# Nanobody design against a bacterial mRNA interferase

The target is a bacterial mRNA interferase, an enzyme that cleaves RNA. The site spans β-strands and neighbouring loops, where hydrophobic side chains sit among basic and polar ones.

Target sequence: MKTFQCAQIWLVNFDPSFGHEYQKIRPALIIQHEDYIASGNLLTVIPISSQIVNPSELDILITANSRNRLMKNSLLKTKQISSFDKKRFIKLIGRADSEIMAKMNSHLQRFICGK

Starting nanobody: QVQLVETGGGLVQPGGSLRLSCTASGFTSDQIIFRWVRQAPGKGLEWLSGINDYYDLITYADSVKGRFTISRDNAKNTLYLQMNSLQPDDTAVYFCAADVAPDDIELGPIGGIEYWGQGTQVTVSS

Modelled complex:
């Protein structure tokens, strides 16, 4: 039985997808607060990409290490926030540290229309 | 120089088994995704299976799940495809393929393939 927690990095199946949406199996960061995880079938995530050339304004560099278990230094693609069915989640690979989560929250506040 | 060399193809009767081998050389990274792909006469490429040892992830196409098994011996730098319960529509050229340090983890039917072997013929006929 899969147990999900905020700040976990999972391999997630992004297919089927369309247009400029991310595709294939890739790492993604769970950003959904713990209080909302157990009761639903959906998880809010931000995809992670190893294409670190020409990052966009709100991207966050994640250095690969033993805790996050990314294969390569990567970008958290903050503007590509998605809500996915739990069935898309294949394998837990690691966790983001608190510094990354703090930066993500800051960048997301700038991206989301609310002020 | 990166090379992938397949062996183990041949003629087999329906219901039979074969084990294909793929010897990889010249790779400078341990972040490699290996795949088996086949091409039947007059048809396009069909992805069969993929393995990513870094994440302990193995995937199969539905058409071969339960009959084919992908595995890897890192000490010998060799990829295997054990094929059981072969039928005439499994007749094809079988390729091993690799993608080194991919942008994404691609173990499904879609994705770039950077390196290919020469292929080995498998013929299933009585």
């Amino acid at each position: 039985m899969k147990t999900f927690q905020c700040a976990q990095i999972w391999l997630v199946n992004f297919d089927p997808s369309f247009g400029h949406e991310y595709q294939k199996i890739r790492p993604a960061l769970i950003i959904q607060h713990e209080d909302y995880i157990a009761s639903g079938n959906l998880l809010t995530v931000i995809p992670i990409s190893s294409q670190i050339v020409n990052p966009s304004e709100l991207d966050i560099l994640i250095t690969a290490n033993s805790r996050n278990r990314l294969m390569k230094n990567s970008l958290l693609k903050t503007k590509q926030i998605s809500s996915f069915d739990k069935k898309r989640f294949i394998k837990l690979i690691g966790r983001a540290d608190s510094e990354i989560m703090a930066k993500m929250n800051s960048h997301l506040q700038r991206f989301i229309c609310g002020k | 120089q990166v090379q992938l060399v397949e062996t183990g193809g041949g003629l087999v009767q329906p219901g039979g088994s074969l084990r294909l081998s793929c010897t990889a050389s010249g790779f400078t990274s341990d972040q490699i995704i290996f795949r088996w792909v086949r091409q039947a006469p007059g048809k396009g490429l069909e992805w069969l299976s993929g393995i990513n040892d870094y994440y302990d992830l193995i995937t199969y196409a539905d058409s071969v799940k339960g009959r084919f098994t992908i595995s890897r011996d890192n000490a010998k730098n060799t990829l295997y495809l054990q094929m059981n319960s072969l039928q005439p529509d499994d007749t094809a050229v079988y390729f091993c393929a690799a993608d080194v340090a991919p942008d994404d983890i691609e173990l499904g039917p879609i994705g770039g393939i950077e390196y290919w072997g020469q292929g080995t013929q498998v013929t299933v006929s009585s």

All structures and binding outcomes here come from computed models of the interface, not from measurement. Numbering is sequential along each chain, not by an antibody scheme.

At the start, the binder's Q31 (CDR1), Y54 and Y55 (CDR2) gather around target M71. In CDR3, D104 and E106 form salt bridges with target R26 and K24, respectively.

## Y55F and E106S

With Y55F and E106S, predicted binding is greatly reduced, and the nanobody cannot be placed reliably. Binder Y55 lies against target L11, M71 and I93 and hydrogen-bonds to the target backbone at R69 and M71. Phenylalanine lacks its hydroxyl, while serine gives up the salt bridge to target K24. Either loss could be responsible.

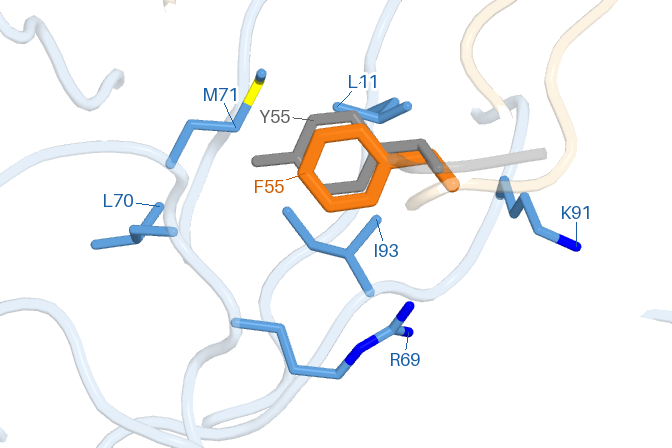
Y55F, with the old side chain gray, the new one orange, and target residues including L11, R69 and M71 blue. Here and below, any dashes link polar atoms that lie close in one sampled model; a bond that most other predictions lack is treated as absent in the text.

## Y54W, Y55T and D103N

The variant combining Y54W, Y55T and D103N is predicted to bind far worse. It replaces both tyrosines touching target M71 and neutralises a CDR3 residue beside target S50. No dependable arrangement emerges to show which change matters.

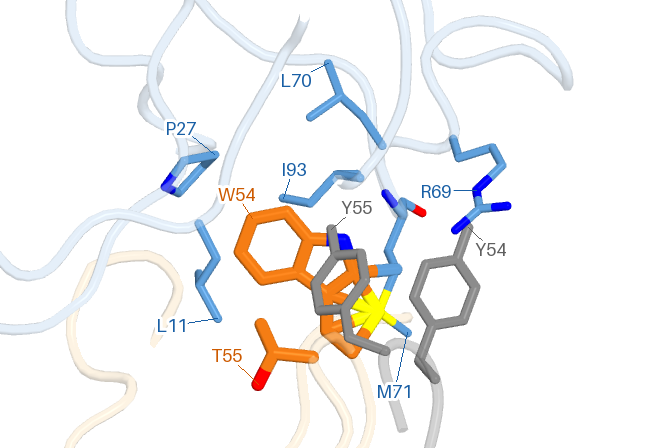
Y55T and Y54W near target L11, R69, M71 and I93.

## D56E

D56E leaves predicted binding essentially unchanged. In CDR2, aspartate only grazes target K91, whereas the longer glutamate forms a salt bridge with it. The cost of taking the charges out of water may offset their attraction, and D56 stays.

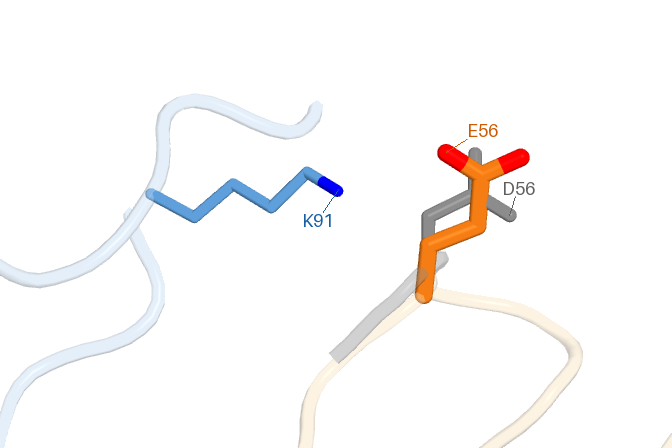
D56E beside target K91.

## Y55G, D56W and L57Y

Predicted affinity is much lower with Y55G, D56W and L57Y, and the model settles on no trustworthy complex. Glycine removes the ring resting on target L11, M71 and I93, while its lightly engaged neighbours become bulky. Lost packing and crowding are both plausible causes.

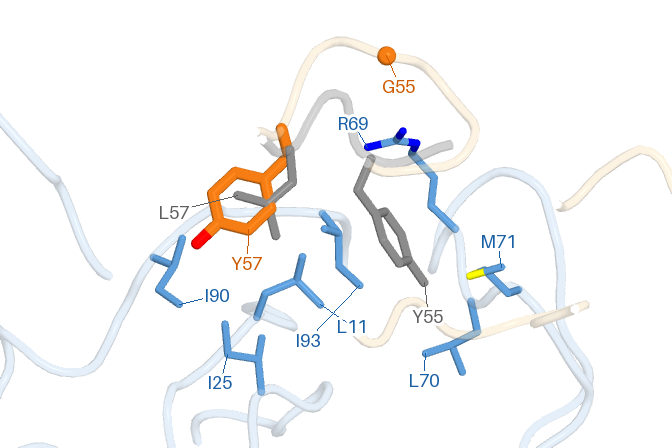
Y55G and L57Y laid onto the earlier design's pose, near target L11, M71, I90 and I93.

## Y54L, Y55M and D103L

Together, Y54L, Y55M and D103L sharply reduce predicted binding and leave the binder's placement uncertain. Methionine cannot reproduce the hydroxyl bonds of binder Y55, and leucine puts a nonpolar group near target S50. Hydrophobicity alone appears insufficient, though the changes cannot be separated.

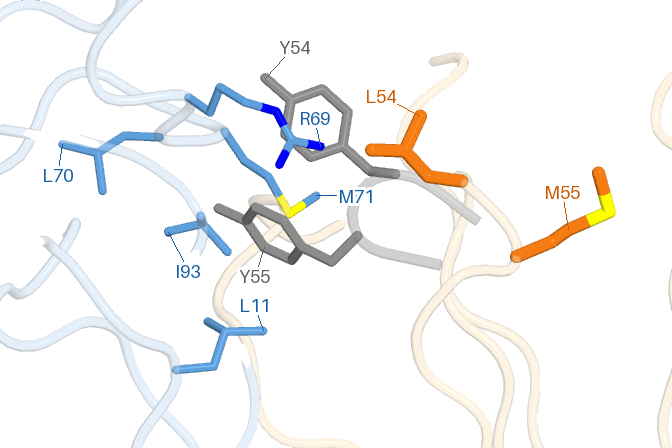
Y55M and Y54L laid onto the earlier design's pose, near target R69, L70 and M71.

## N52L, D104G and E106I

With N52L, D104G and E106I, predicted binding is greatly improved. In CDR2, leucine settles against target M71, which asparagine scarcely reaches. Isoleucine keeps contact with target K24 without the salt bridge, probably along the lysine's hydrocarbon stem.

Glycine surrenders the salt bridge to target R26, but binder D103 takes it over, and the binder backbone loses hydrogen bonds to target K72 and S50. This suggests a rearranged CDR3, although no single change can be credited. All three carry forward in the best design so far.

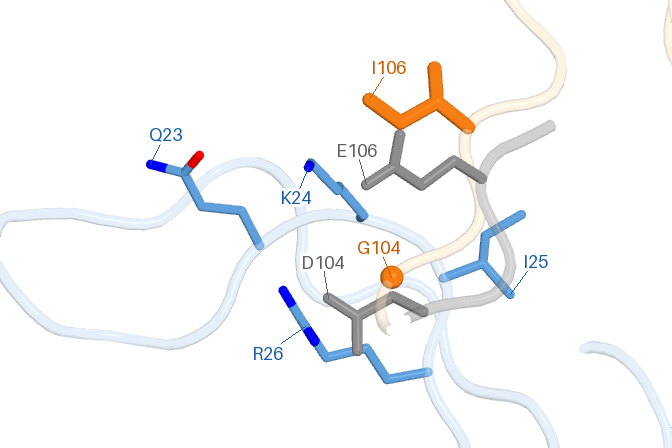
D104G and E106I beside target K24, I25 and R26.

## I105F

Predicted affinity is higher with I105F. This CDR3 position keeps its packing and backbone-to-backbone hydrogen bond with target I25, while trading contact with target M71 for L11. Binder Y54 also gains contact with target L70. The larger ring may fill this hydrophobic patch better, and it joins the best design so far.

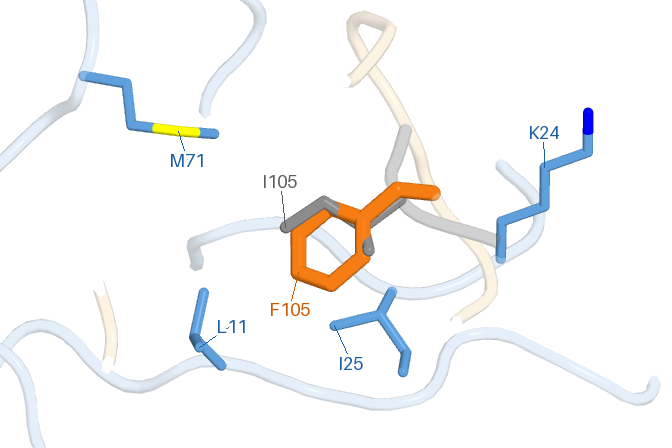
I105F among target L11, I25 and M71.

## F105V

The F105V variant is predicted to bind worse. Valine loses both the contact with target L11 and the backbone bond to target I25, and is probably too short to anchor the loop. The binder shifts, and its I106 comes away from target K24.

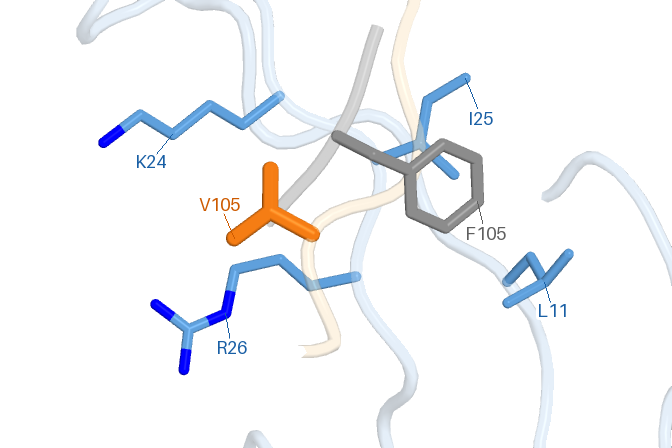
F105V near target L11, K24, I25 and R26.

## G104D and F105L

Pairing G104D with F105L lowers predicted affinity. Aspartate regains the salt bridge to target R26, and leucine touches target L11, I25 and M71. However, the binder moves, and its Q31 and Y54 lose hydrogen bonds to the target backbone at M71 and L70. Those losses may outweigh the gains.

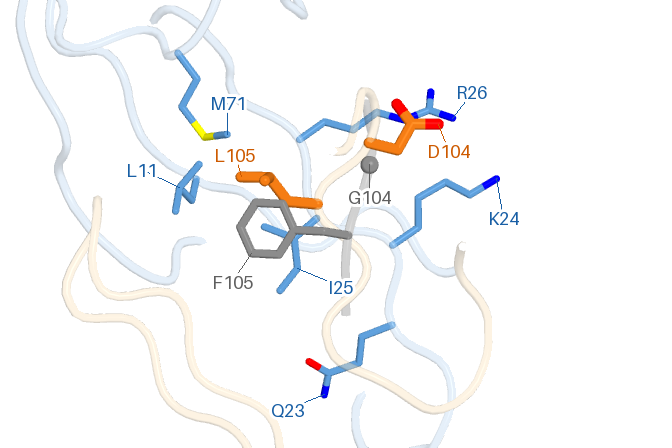
F105L and G104D near target L11, I25, R26 and M71.

## D56M

Predicted binding is about the same with D56M. A glancing contact with target K91 becomes a hydrogen bond from the binder's backbone, which needs no particular side chain. The change is not kept.

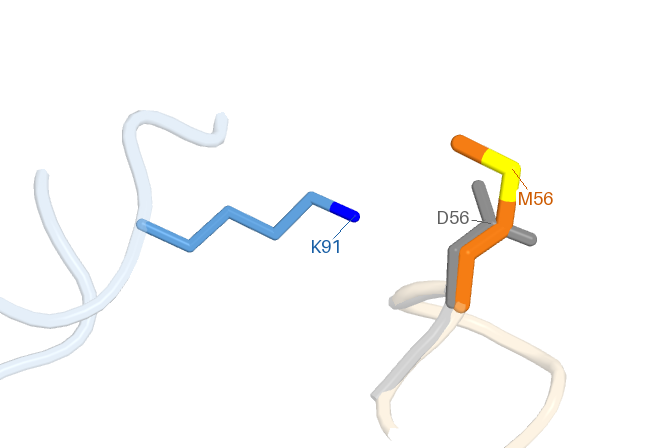
D56M beside target K91.

## L57Q, D103K and G104W

The combination of L57Q, D103K and G104W is predicted to bind much worse, with no reliable docking. In the best design so far, D103 pairs with target R26 and hydrogen-bonds to target S49 and S50, so lysine would probably be repelled. Glutamine also makes a contact with target L11 more polar, and tryptophan may crowd the loop.

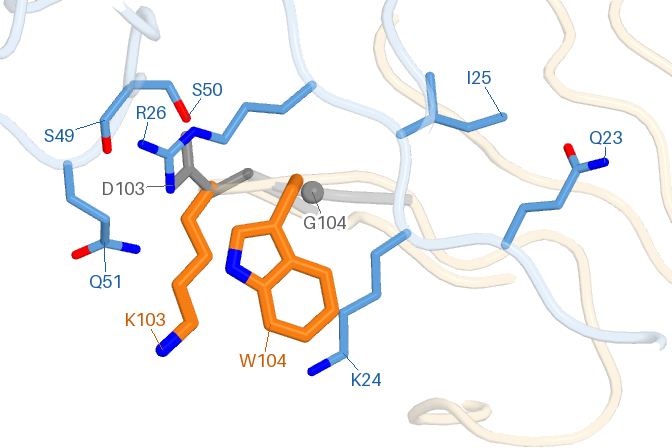
D103K and G104W near target R26, S49, S50 and Q51.

## G104N

G104N reduces predicted binding. Glycine only brushes the target, whereas asparagine meets target P27 and S50 and forms hydrogen bonds with target S50 and S74. Yet the binder shifts, and its Q31 and Y54 again lose their bonds to the target backbone. Glycine may allow a loop shape that keeps the other CDRs seated.

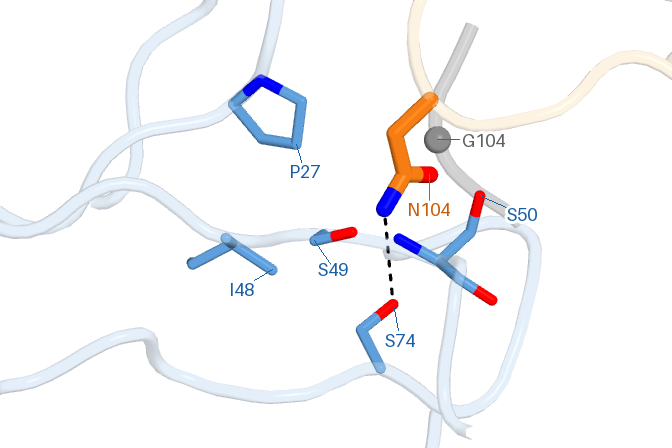
G104N with the old binder laid onto the new pose, near target P27, S50 and S74.

## F105L

On its own, F105L gives lower predicted affinity. Leucine retains the contacts with target L11 and I25, including the backbone bond, while binder Y54 stops leaning on target L70. The contacts explain little here, though a flat ring may fit more closely.

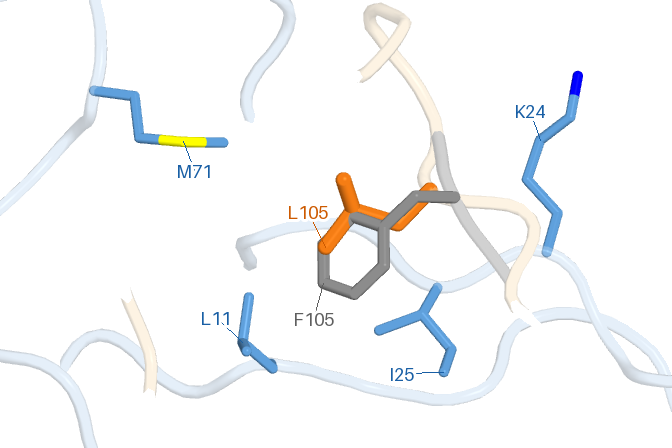
F105L among target L11, I25 and M71.

## Q31R, Y54L and F105R

Predicted binding falls steeply with Q31R, Y54L and F105R, and no convincing complex forms. Arginine at 105 would bring charge against hydrophobic target L11 and I25. The other changes replace side chains bonded to the target backbone at M71 and L70, so any of them could contribute.

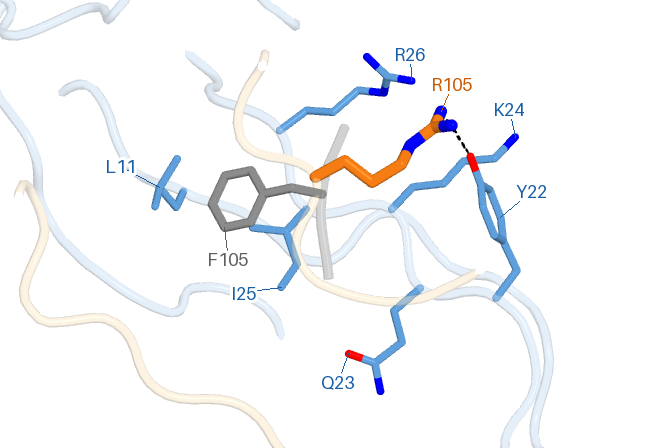
F105R near target L11, K24, I25 and R26.

## Q31Y, Y54R and F105I

With Q31Y, Y54R and F105I, predicted affinity is far lower. Tyrosine still touches target M71 but drops glutamine's hydrogen bond, and binder D103 loses a bond to target S50. Arginine bonds to the target backbone at R69 and L70, and isoleucine keeps phenylalanine's partners. These modest differences do not account for so large a drop.

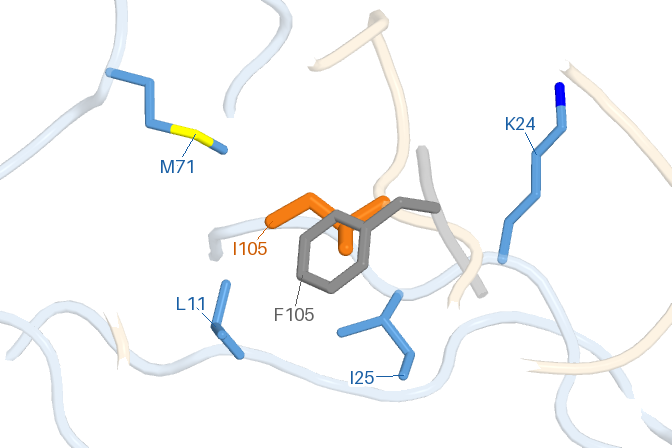
F105I among target L11, I25 and M71.

## D53E, G104D and F105I

The variant carrying D53E, G104D and F105I is predicted to bind worse. Binder position 53 has no lasting target contact either way. D104 gains a salt bridge to target R26 as binder D103 loses its own, suggesting that the acids compete. Isoleucine also exchanges target L11 for M71.

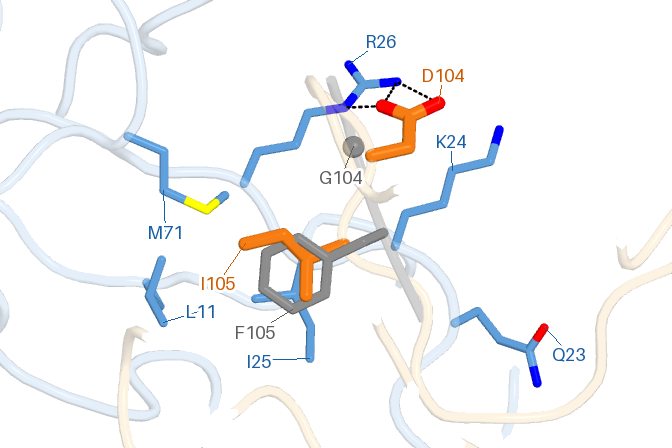
F105I and G104D near target L11, I25, R26 and M71.

## A101P and P102G

Predicted binding is improved by A101P and P102G in CDR3. Proline rests on target M71 as alanine does, and glycine brings position 102 just within reach of target S50. Elsewhere, binder D56 gains a salt bridge to target K91, the binder's D103 backbone bonds to target R26, and binder F105 reaches target M71. Binder Y54 loses its packing against target L70. Moving the rigid proline plausibly reshapes the loop, and both changes are kept.

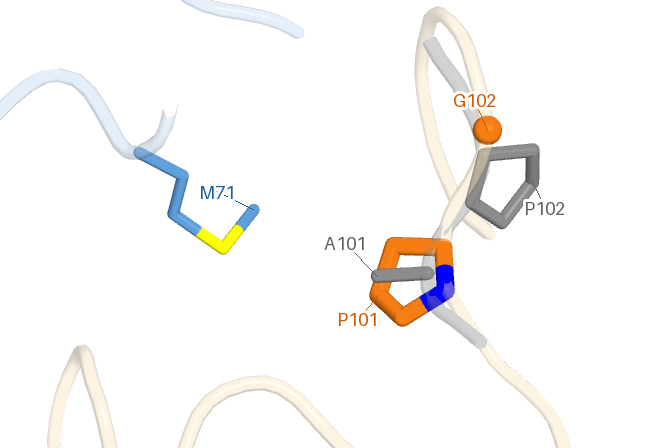
A101P and P102G beside target M71.

## Final design: N52L, A101P, P102G, D104G, I105F and E106I

The best design overall is predicted to bind far better than the start, with a confidently modelled interface.

Final sequence: QVQLVETGGGLVQPGGSLRLSCTASGFTSDQIIFRWVRQAPGKGLEWLSGILDYYDLITYADSVKGRFTISRDNAKNTLYLQMNSLQPDDTAVYFCAADVPGDGFILGPIGGIEYWGQGTQVTVSS

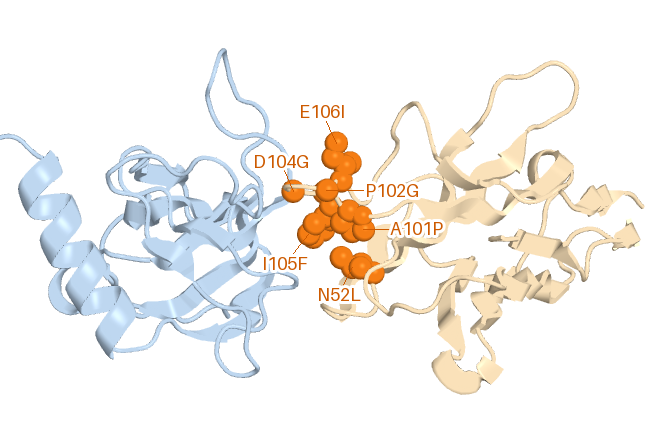
The final complex, with the target pale blue, the binder pale orange, and side chains that differ from the start as orange spheres.

The predictions favour hydrophobic cover over target L11, I25, M71 and I93, edged by hydrogen bonds to the target backbone from R69 to M71. Binder Q31, Y54 and Y55 supply both packing and hydrogen bonds. Every variant replacing any of them has much lower predicted affinity, although none isolates one position.

In CDR3, the models favour phenylalanine at 105 over valine, leucine or isoleucine, and glycine at 104 next to an aspartate at 103 that engages target R26, S49 and S50. Nonpolar side chains at binder positions 52, 101 and 106, and glycine at 102, are supported only in combination.

The predictions argue against removing the tyrosines, enlarging position 104, or placing positive charge at 103 or 105, though that last warning rests on combined changes. Extra salt bridges and hydrogen bonds do not reliably improve predicted binding, particularly when the binder shifts and loses its bonds to the target's M71 loop.